# Recognition of a DUF4262 protein by a minibinder

An 80-residue minibinder is set against a DUF4262 domain-containing protein from Methylobacteriaceae. Every structure and outcome described here comes from computation, not measurement.

Target sequence: MADRLRREHDNAQRPIGIRSFENEDGRWAHTVGLIDHGMPELMVTGLDRDTGVAVLRKATQDIIDRSGAVDGDVSDRIADRSVMFRALPLERAGRYAMEAANRAPSQFHALQVVWPDGEGHFPWMPGCDPDVARAQAVIADLDPPSAGYAPRPF

Starting design: MRYIKAELSDDYARLIDEDGEVAFFRIVDRAPSDPGIFMLELVDDPENPDYVNYYIIEVDADGNIVDIDRLPQWKDDEAR

Co-folded model of the target and the binder:
Amino acid sequence: MADRLRREHDNAQRPIGIRSFENEDGRWAHTVGLIDHGMPELMVTGLDRDTGVAVLRKATQDIIDRSGAVDGDVSDRIADRSVMFRALPLERAGRYAMEAANRAPSQFHALQVVWPDGEGHFPWMPGCDPDVARAQAVIADLDPPSAGYAPRPF
Amino acid sequence: MRYIKAELSDDYARLIDEDGEVAFFRIVDRAPSDPGIFMLELVDDPENPDYVNYYIIEVDADGNIVDIDRLPQWKDDEAR
């Protein structure tokens, strides 16, 4: 009991890092340390470094406040438009977030924070700006979520 | 220059190109679910104030390099 409570206190005080990458295939960033809080790591693609960092900071606070997130969850607390958390294939996430995966290999899992185009279309929706869709397929293709999500009129 | 073979130790990798020239890399990380994938940093790479040049390689069981990409990482940030 005491040792478990001390470990939980110590983990709550550890910083959560952000690592940002850019190569000819794209841009991405990921968190390191959310798994110490029992949360999935978060990833974002297709944004410049400063914007990606800002998104991950807000997404980190949001996922902590809600005590987690799962594939298909939507949040309006991270960006101007609602974003969706999407689960990534474990092998693909581990390749793009290797430091995070090695932090806790048996527990590691990741969600991509997916943002819509200027008309509110996510990458899997018909009519999504192809540049927006392409920018968010760096880690993995983003298929439609299991439950139907319909674009909102603008 | 195109690297074709990797000789790996616990902390370092020697990458050998098509002409037999060798470059030395530090092994920074390994993919936990794929034993052939490594993240490397070139030994004596010139420092850049904004990012670190990493490389990610895929190596088969015989040490042949199946894939290699440059992987610049911007200097660290914190979410919290």

The binder lays its tail along an exposed target strand, with P72, W74, D77 and A79 making backbone hydrogen bonds to target E22, S20, I18 and I16. D76 and D77 form salt bridges with target R19 and R49. The binder's sheet meets a target helix, where M39 and I56 rest on target M98, D67 pairs with target R95, and D29 and R30 hydrogen-bond to target N102.

Each mutant is compared with the parent, the best design so far. Residues belong to the binder unless labelled as the target's.

## E78D

E78, in the last strand, hydrogen-bonds through its backbone to target R57. Shortening it to aspartate moves predicted binding downward. The mutant has no reliable docked position, which the contacts do not explain, since the original bond needs no particular side chain.

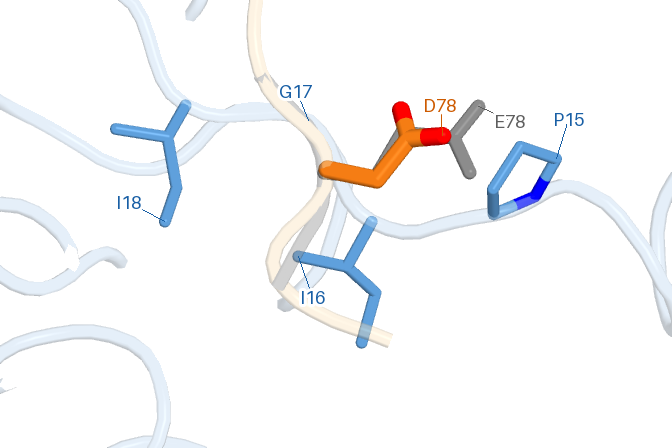
E78D near target P15, I16, G17 and I18, with the old side chain gray, the new one orange and target residues blue. In every panel, a dashed line is a polar contact in that particular model; only those that persist from model to model count as bonds in the text.

## A31S+S33L+L71I+Q73R

Loop residues A31 and S33 graze target M98 and E91, respectively. L71 lies on target F21 and W28, and Q73 on target R19 and F21. Once these edits are in the sequence, affinity is expected to be much higher, and the mutant becomes the parent.

L33 reaches target L90, and R73 forms a salt bridge with target E99 despite the nearby positive charge of target R19. S31 and I71 keep their predecessors' partners. Added hydrophobic contact and charge pairing probably help, though their shares cannot be separated here.

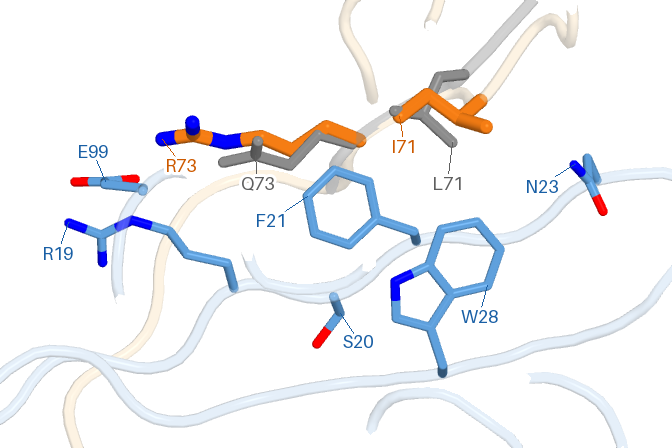
Q73R and L71I among target R19, F21, W28 and E99.

## S31L

S31 only brushes target M98. In silico, leucine lowers affinity sharply relative to the parent. L31 meets target G94, while distant P72 loses touch with target N23, suggesting that bulk in this loop shifts the binder's seating.

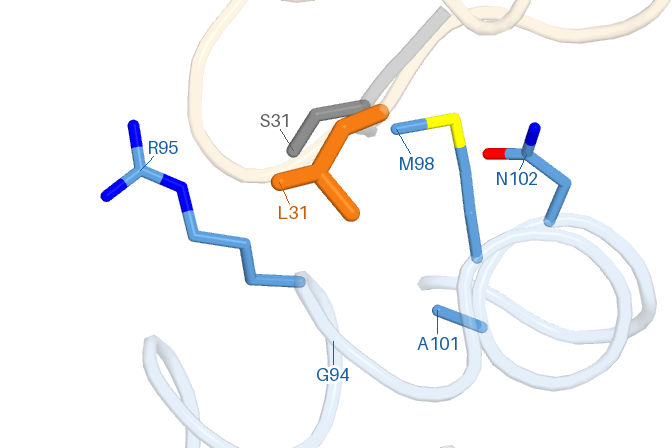
S31L beside target G94, M98 and A101.

## R73H

R73 lies against target R19 and F21 and pairs with target E99. With histidine, predicted binding falls steeply. H73 keeps the packing but loses the salt bridge, probably because it is shorter and mostly uncharged. That pairing appears to outweigh any repulsion from target R19.

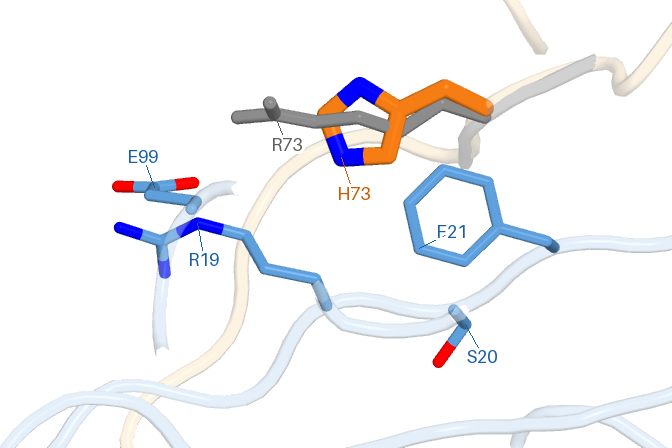
R73H with target R19, F21 and E99.

## R30L+Y54S+E78M+A79E

R30 and E78 make backbone hydrogen bonds to target N102 and R57, and Y54 skims target F21. A79 pairs with the target strand and nestles among target I16, I18 and T60. With these edits, expected affinity is much lower, and no dependable complex emerges. Glutamate may suit the largely nonpolar site around A79 poorly, but any of the edits could be responsible.

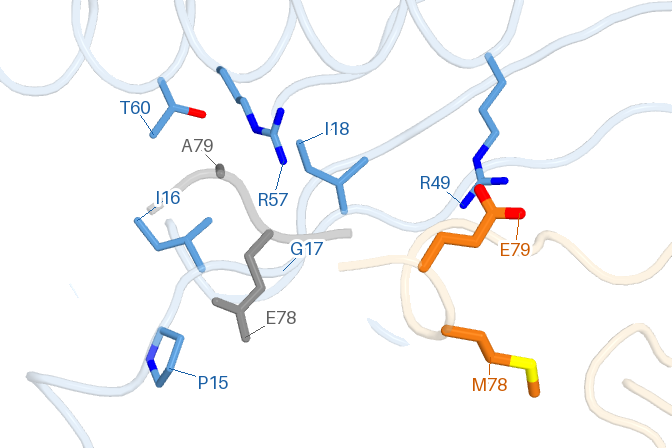
A79E and E78M, overlaid on the parent's pose, near target I16, I18, R57 and T60.

## D29S+I37G

D29 touches target M98 and hydrogen-bonds to target N102, while I37 lightly contacts target R95 and M98. The mutant's computed affinity declines greatly. S29 keeps the same contacts, yet the salt bridges from R73 to target E99 and from D76 to target R19 disappear. Glycine may loosen the binder's sheet, although its effect is not isolated.

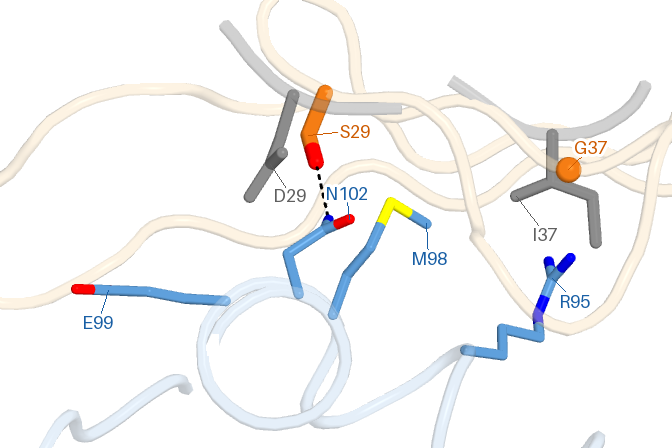
D29S and I37G facing target R95, M98 and N102.

## L33Q+I56D

L33 rests on target L90, and I56, in the sheet, on target R95. Predicted binding drops far below the parent's, and the mutant's placement is uncertain. Both edits exchange hydrocarbon for polar groups, which are probably costly to bury here even near an arginine.

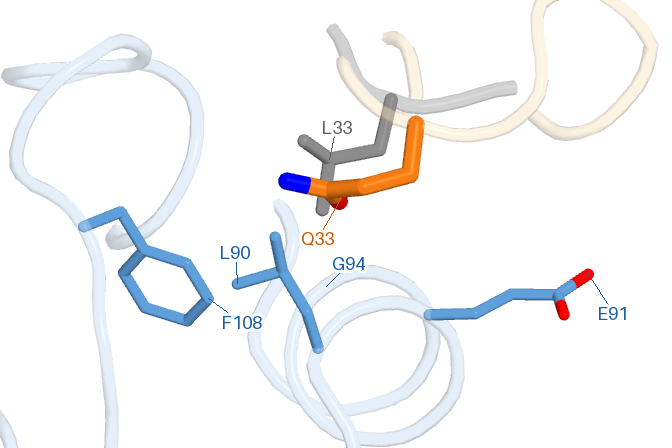
L33Q near target L90, E91 and F108.

## E58W+K75D

E58 forms a salt bridge with target R95, and the backbone of K75 bonds to target R49. After both substitutions, affinity is expected to be far lower. D75 keeps the backbone bond, but W58 hardly reaches target R95, which also loses I56, D67 and D69 as partners. This wider disruption is a plausible cause.

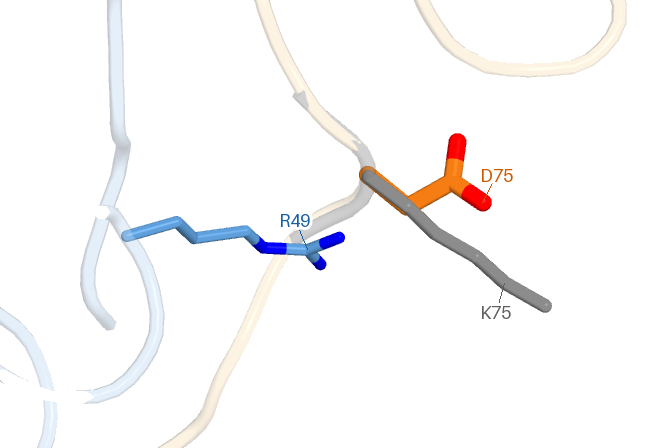
K75D next to target R49.

## W74M

W74 pairs with the backbone of target S20 and touches target S20, F21 and R49. In silico, methionine improves affinity, and this mutant becomes the parent. M74 keeps the backbone bond and the contacts with target S20 and F21. P72 gains contact with target E22, and D77 gains a salt bridge to target R57 while losing side-chain contact with target I18. A slimmer, flexible side chain may let the tail settle better.

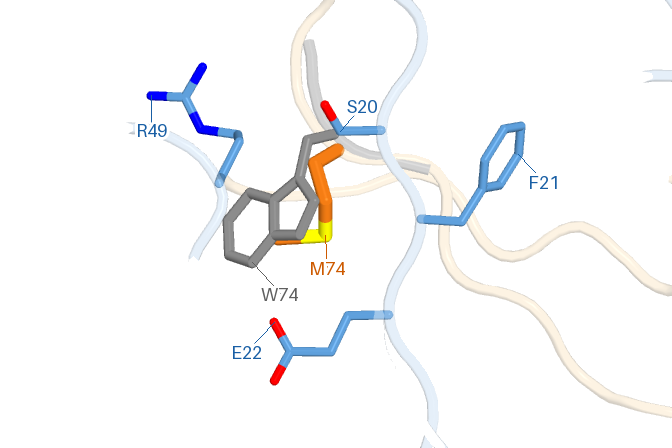
W74M beside target S20, F21, E22 and R49.

## P32A+I71A+R73Y+R80H

P32 touches target A101, N102 and P105, and I71 covers target F21 and W28. R73 pairs with target E99, while R80 pairs with the target strand and lies on target I16 and I64. Predicted binding moves sharply downward, with no convincing docked arrangement. Trimming nonpolar contacts while removing the charge at 73 probably weakens several sites at once.

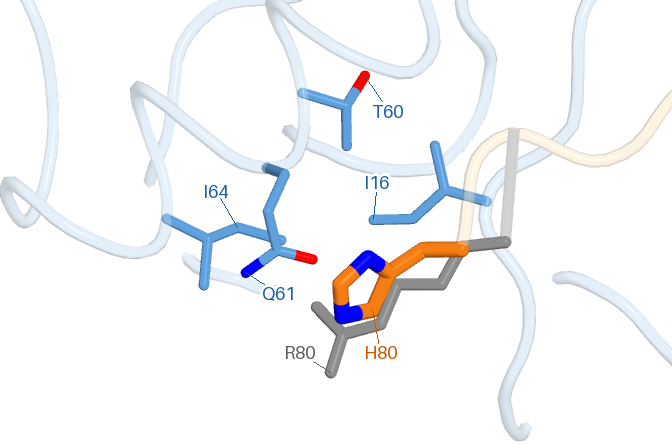
R80H near target I16, T60 and I64.

## F38Y

F38, in the sheet, makes only glancing contact with target M98. Once it is tyrosine, expected affinity is much lower. Y38 remains just as peripheral, and M74 loses contact with target F21. The contacts explain little, but the added hydroxyl may disturb the binder's own packing.

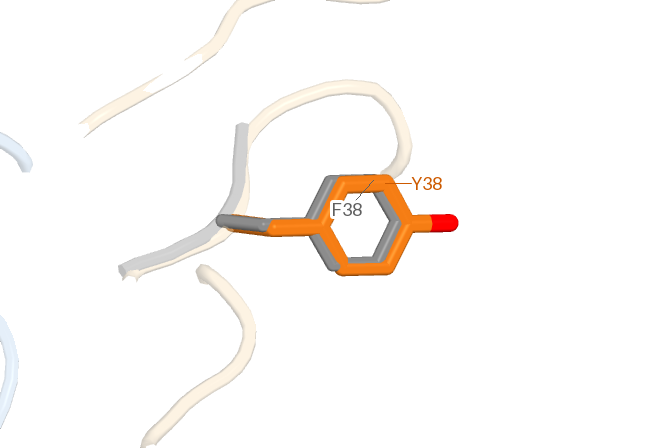
F38Y, with no target residue close enough to be drawn.

## E58D

E58 reaches target R95 through a salt bridge. The aspartate mutant's computed affinity is on par with that of the parent, which is retained. D58 makes no lasting target contact, so this bridge seems dispensable, perhaps because D67 also serves target R95.

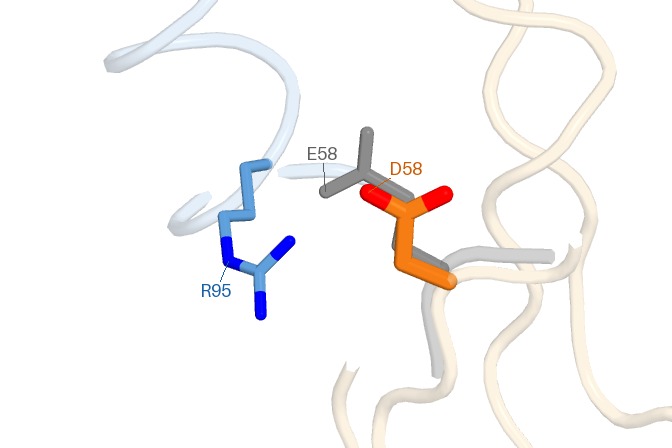
E58D and target R95.

## M39L+P72K

M39 lies on target M98. P72 pairs with the backbone of target E22 and touches target E22 and N23. Together the edits move predicted binding upward, giving a new parent.

L39 still meets target M98, and K72 keeps the backbone pairing. D69 now hydrogen-bonds to target N23, replacing a bond from R70, and escapes the like charge of target D25. I37 also settles against target R95. Removing proline may relax the strand, though this mutant cannot apportion the gain.

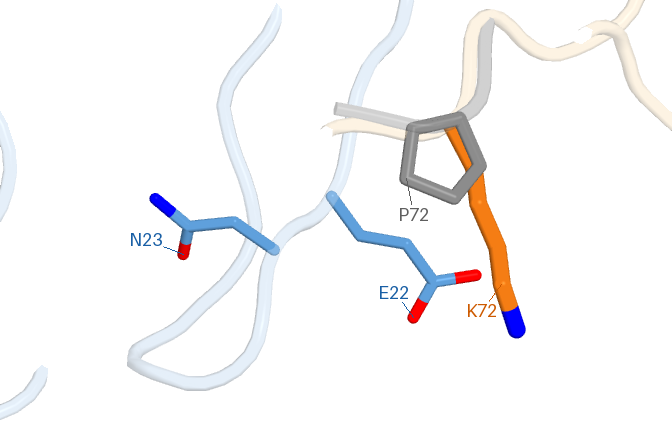
P72K alongside target E22 and N23.

## S31W+I71H

S31 is at the margin of target M98, and I71 sits on target F21, N23 and W28. With these edits, affinity is expected to fall greatly. W31 spreads across target L90, E91, G94, M98 and A101, but P32 loses target A101 and L33 loses target F108. H71 touches target W28 and Y96 and leaves target F21. The new contacts apparently displace better ones.

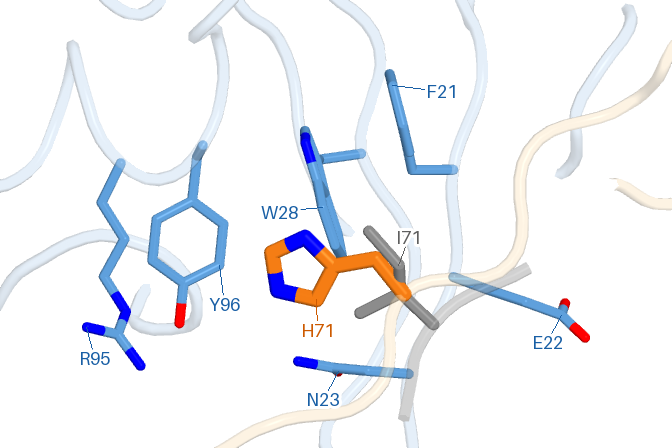
I71H among target F21, N23, W28 and Y96.

## D69Y+K72V+D76M+E78Q

D69 hydrogen-bonds to target N23, and K72 pairs with target E22 through the backbone. D76 forms a salt bridge with target R19, while E78 touches target P15 and bonds to target R57. In silico, affinity declines steeply, and the binding geometry cannot be trusted. Stripping acidic groups from a segment that runs past target arginines is one likely cause.

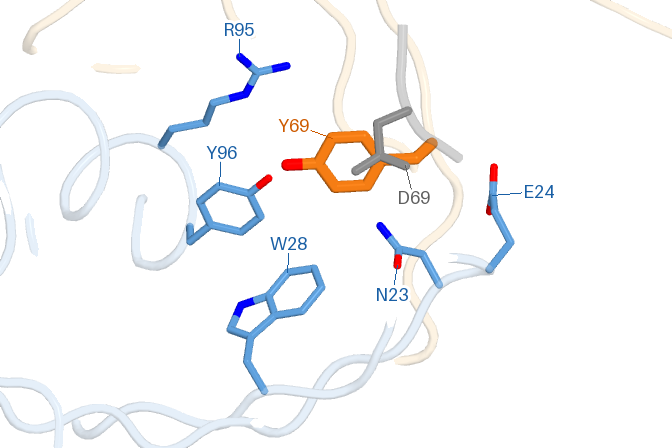
D69Y near target N23, W28 and R95.

## S31A+L33M+R70M+K75R

S31 grazes target M98, L33 rests on target L90 and F108, R70 skirts target E22 and N23, and K75 bonds through its backbone to target R49. Predicted binding goes down. A31 sits closer to target M98, M33 adds target E91 and A101, and M70 stays marginal. R75 presses against target R49, where repulsion may offset the extra contacts.

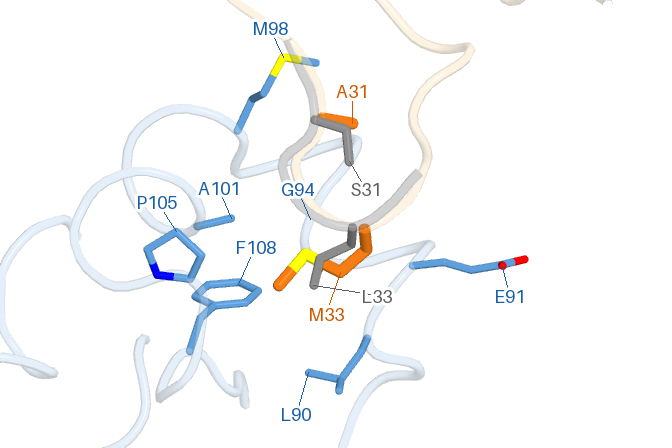
L33M and S31A facing target L90, M98, A101 and F108.

## L33V+D67E+D69A+D76E

L33 contacts target L90 and F108, and D69 bonds to target N23. D67 and D76 pair with target R95 and R19, respectively. With all four replaced, expected affinity is much lower. Both glutamates keep their salt bridges, but V33 trades target F108 for E91, and A69 lets go of the target. D77 loses its backbone bond to target I18 and its contacts with target R49 and V53, suggesting that conserving charge is not enough to keep the tail seated.

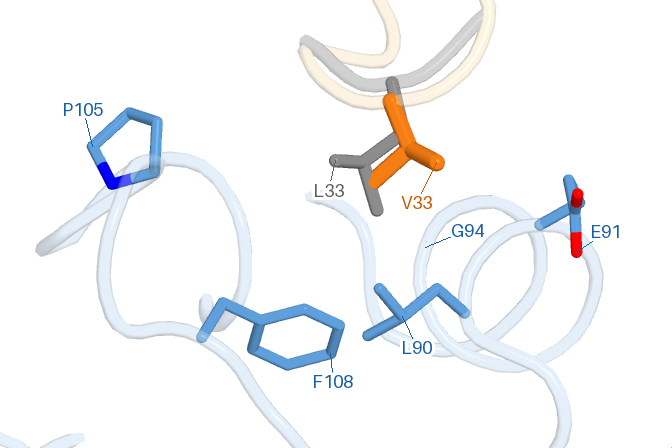
L33V near target L90, E91 and F108.

## E58P

E58 pairs with target R95 from within a strand. Proline lowers computed affinity drastically and leaves the docking unresolved. Since aspartate gives up the same salt bridge without evident cost, the likelier cause is distortion of the strand by proline, which lacks a backbone NH.

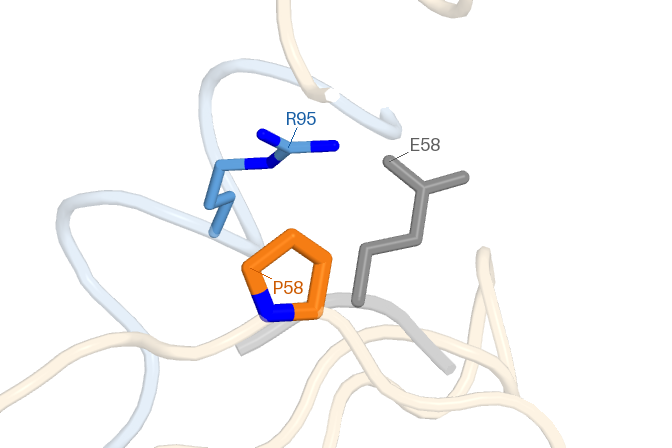
E58P, overlaid on the parent's pose, near target R95.

## K72P

K72 lies along target E22 and pairs with its backbone. Restoring proline moves predicted binding downward. The backbone bond survives, but D69 abandons target N23 for a salt bridge with target R95, close to the like charge of target D25. This reversal supports a contribution from K72 to the gain of M39L+P72K, probably through the positioning of nearby residues.

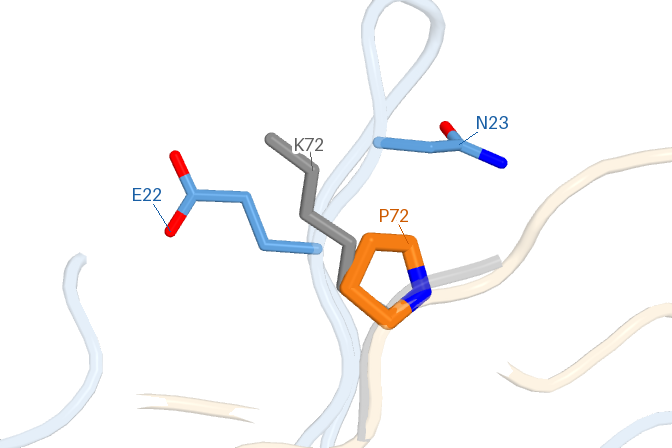
K72P beside target E22 and N23.

## The resulting design

The best design overall carries A31S+S33L+M39L+L71I+P72K+Q73R+W74M. Its modelled interface is confident, and its predicted binding is far better than the starting design's.

Final sequence: MRYIKAELSDDYARLIDEDGEVAFFRIVDRSPLDPGIFLLELVDDPENPDYVNYYIIEVDADGNIVDIDRIKRMKDDEAR

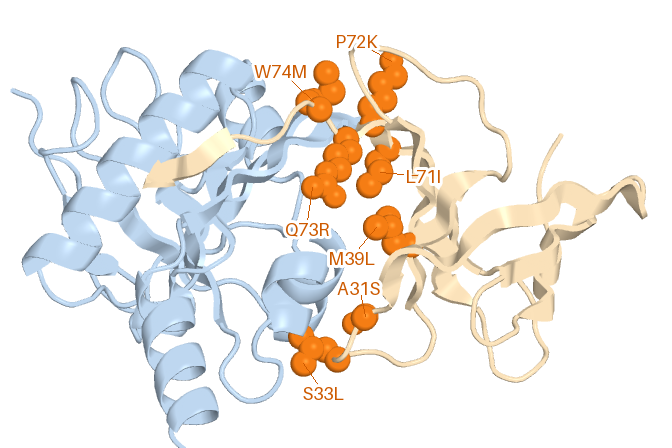
The final complex, with the target pale blue, the binder pale orange and side chains that differ from the start as orange spheres.

## What this target wants

The predictions favor an extended tail whose backbone, at 72, 74, 77, 79 and 80, pairs with the target strand from I16 to E22. Lysine is preferred to proline at 72, methionine to tryptophan at 74, and glutamate to aspartate at 78. Arginine at 73 reaches target E99. The best design also keeps aspartates at 76 and 77 for target R19 and R49, an aliphatic residue at 71 against target F21 and W28, and a small alanine at 79.

On the helical side, the models favor a small residue at 31 and phenylalanine over tyrosine at 38. Nonpolar side chains at 32, 33, 37, 39 and 56 cover the surface around target L90, R95, M98 and A101, and D29 and D69 bond to target N102 and N23, although these positions are tested only in combination. D67 pairs with target R95, while the bridge from E58 appears optional.

The changes to avoid, by these predictions, are bulk at 31, proline at 58 or 72, loss of the positive charge at 73, and probably polar replacements for the nonpolar contacts. Extra contact is not in itself a gain if it unseats the rest of the interface.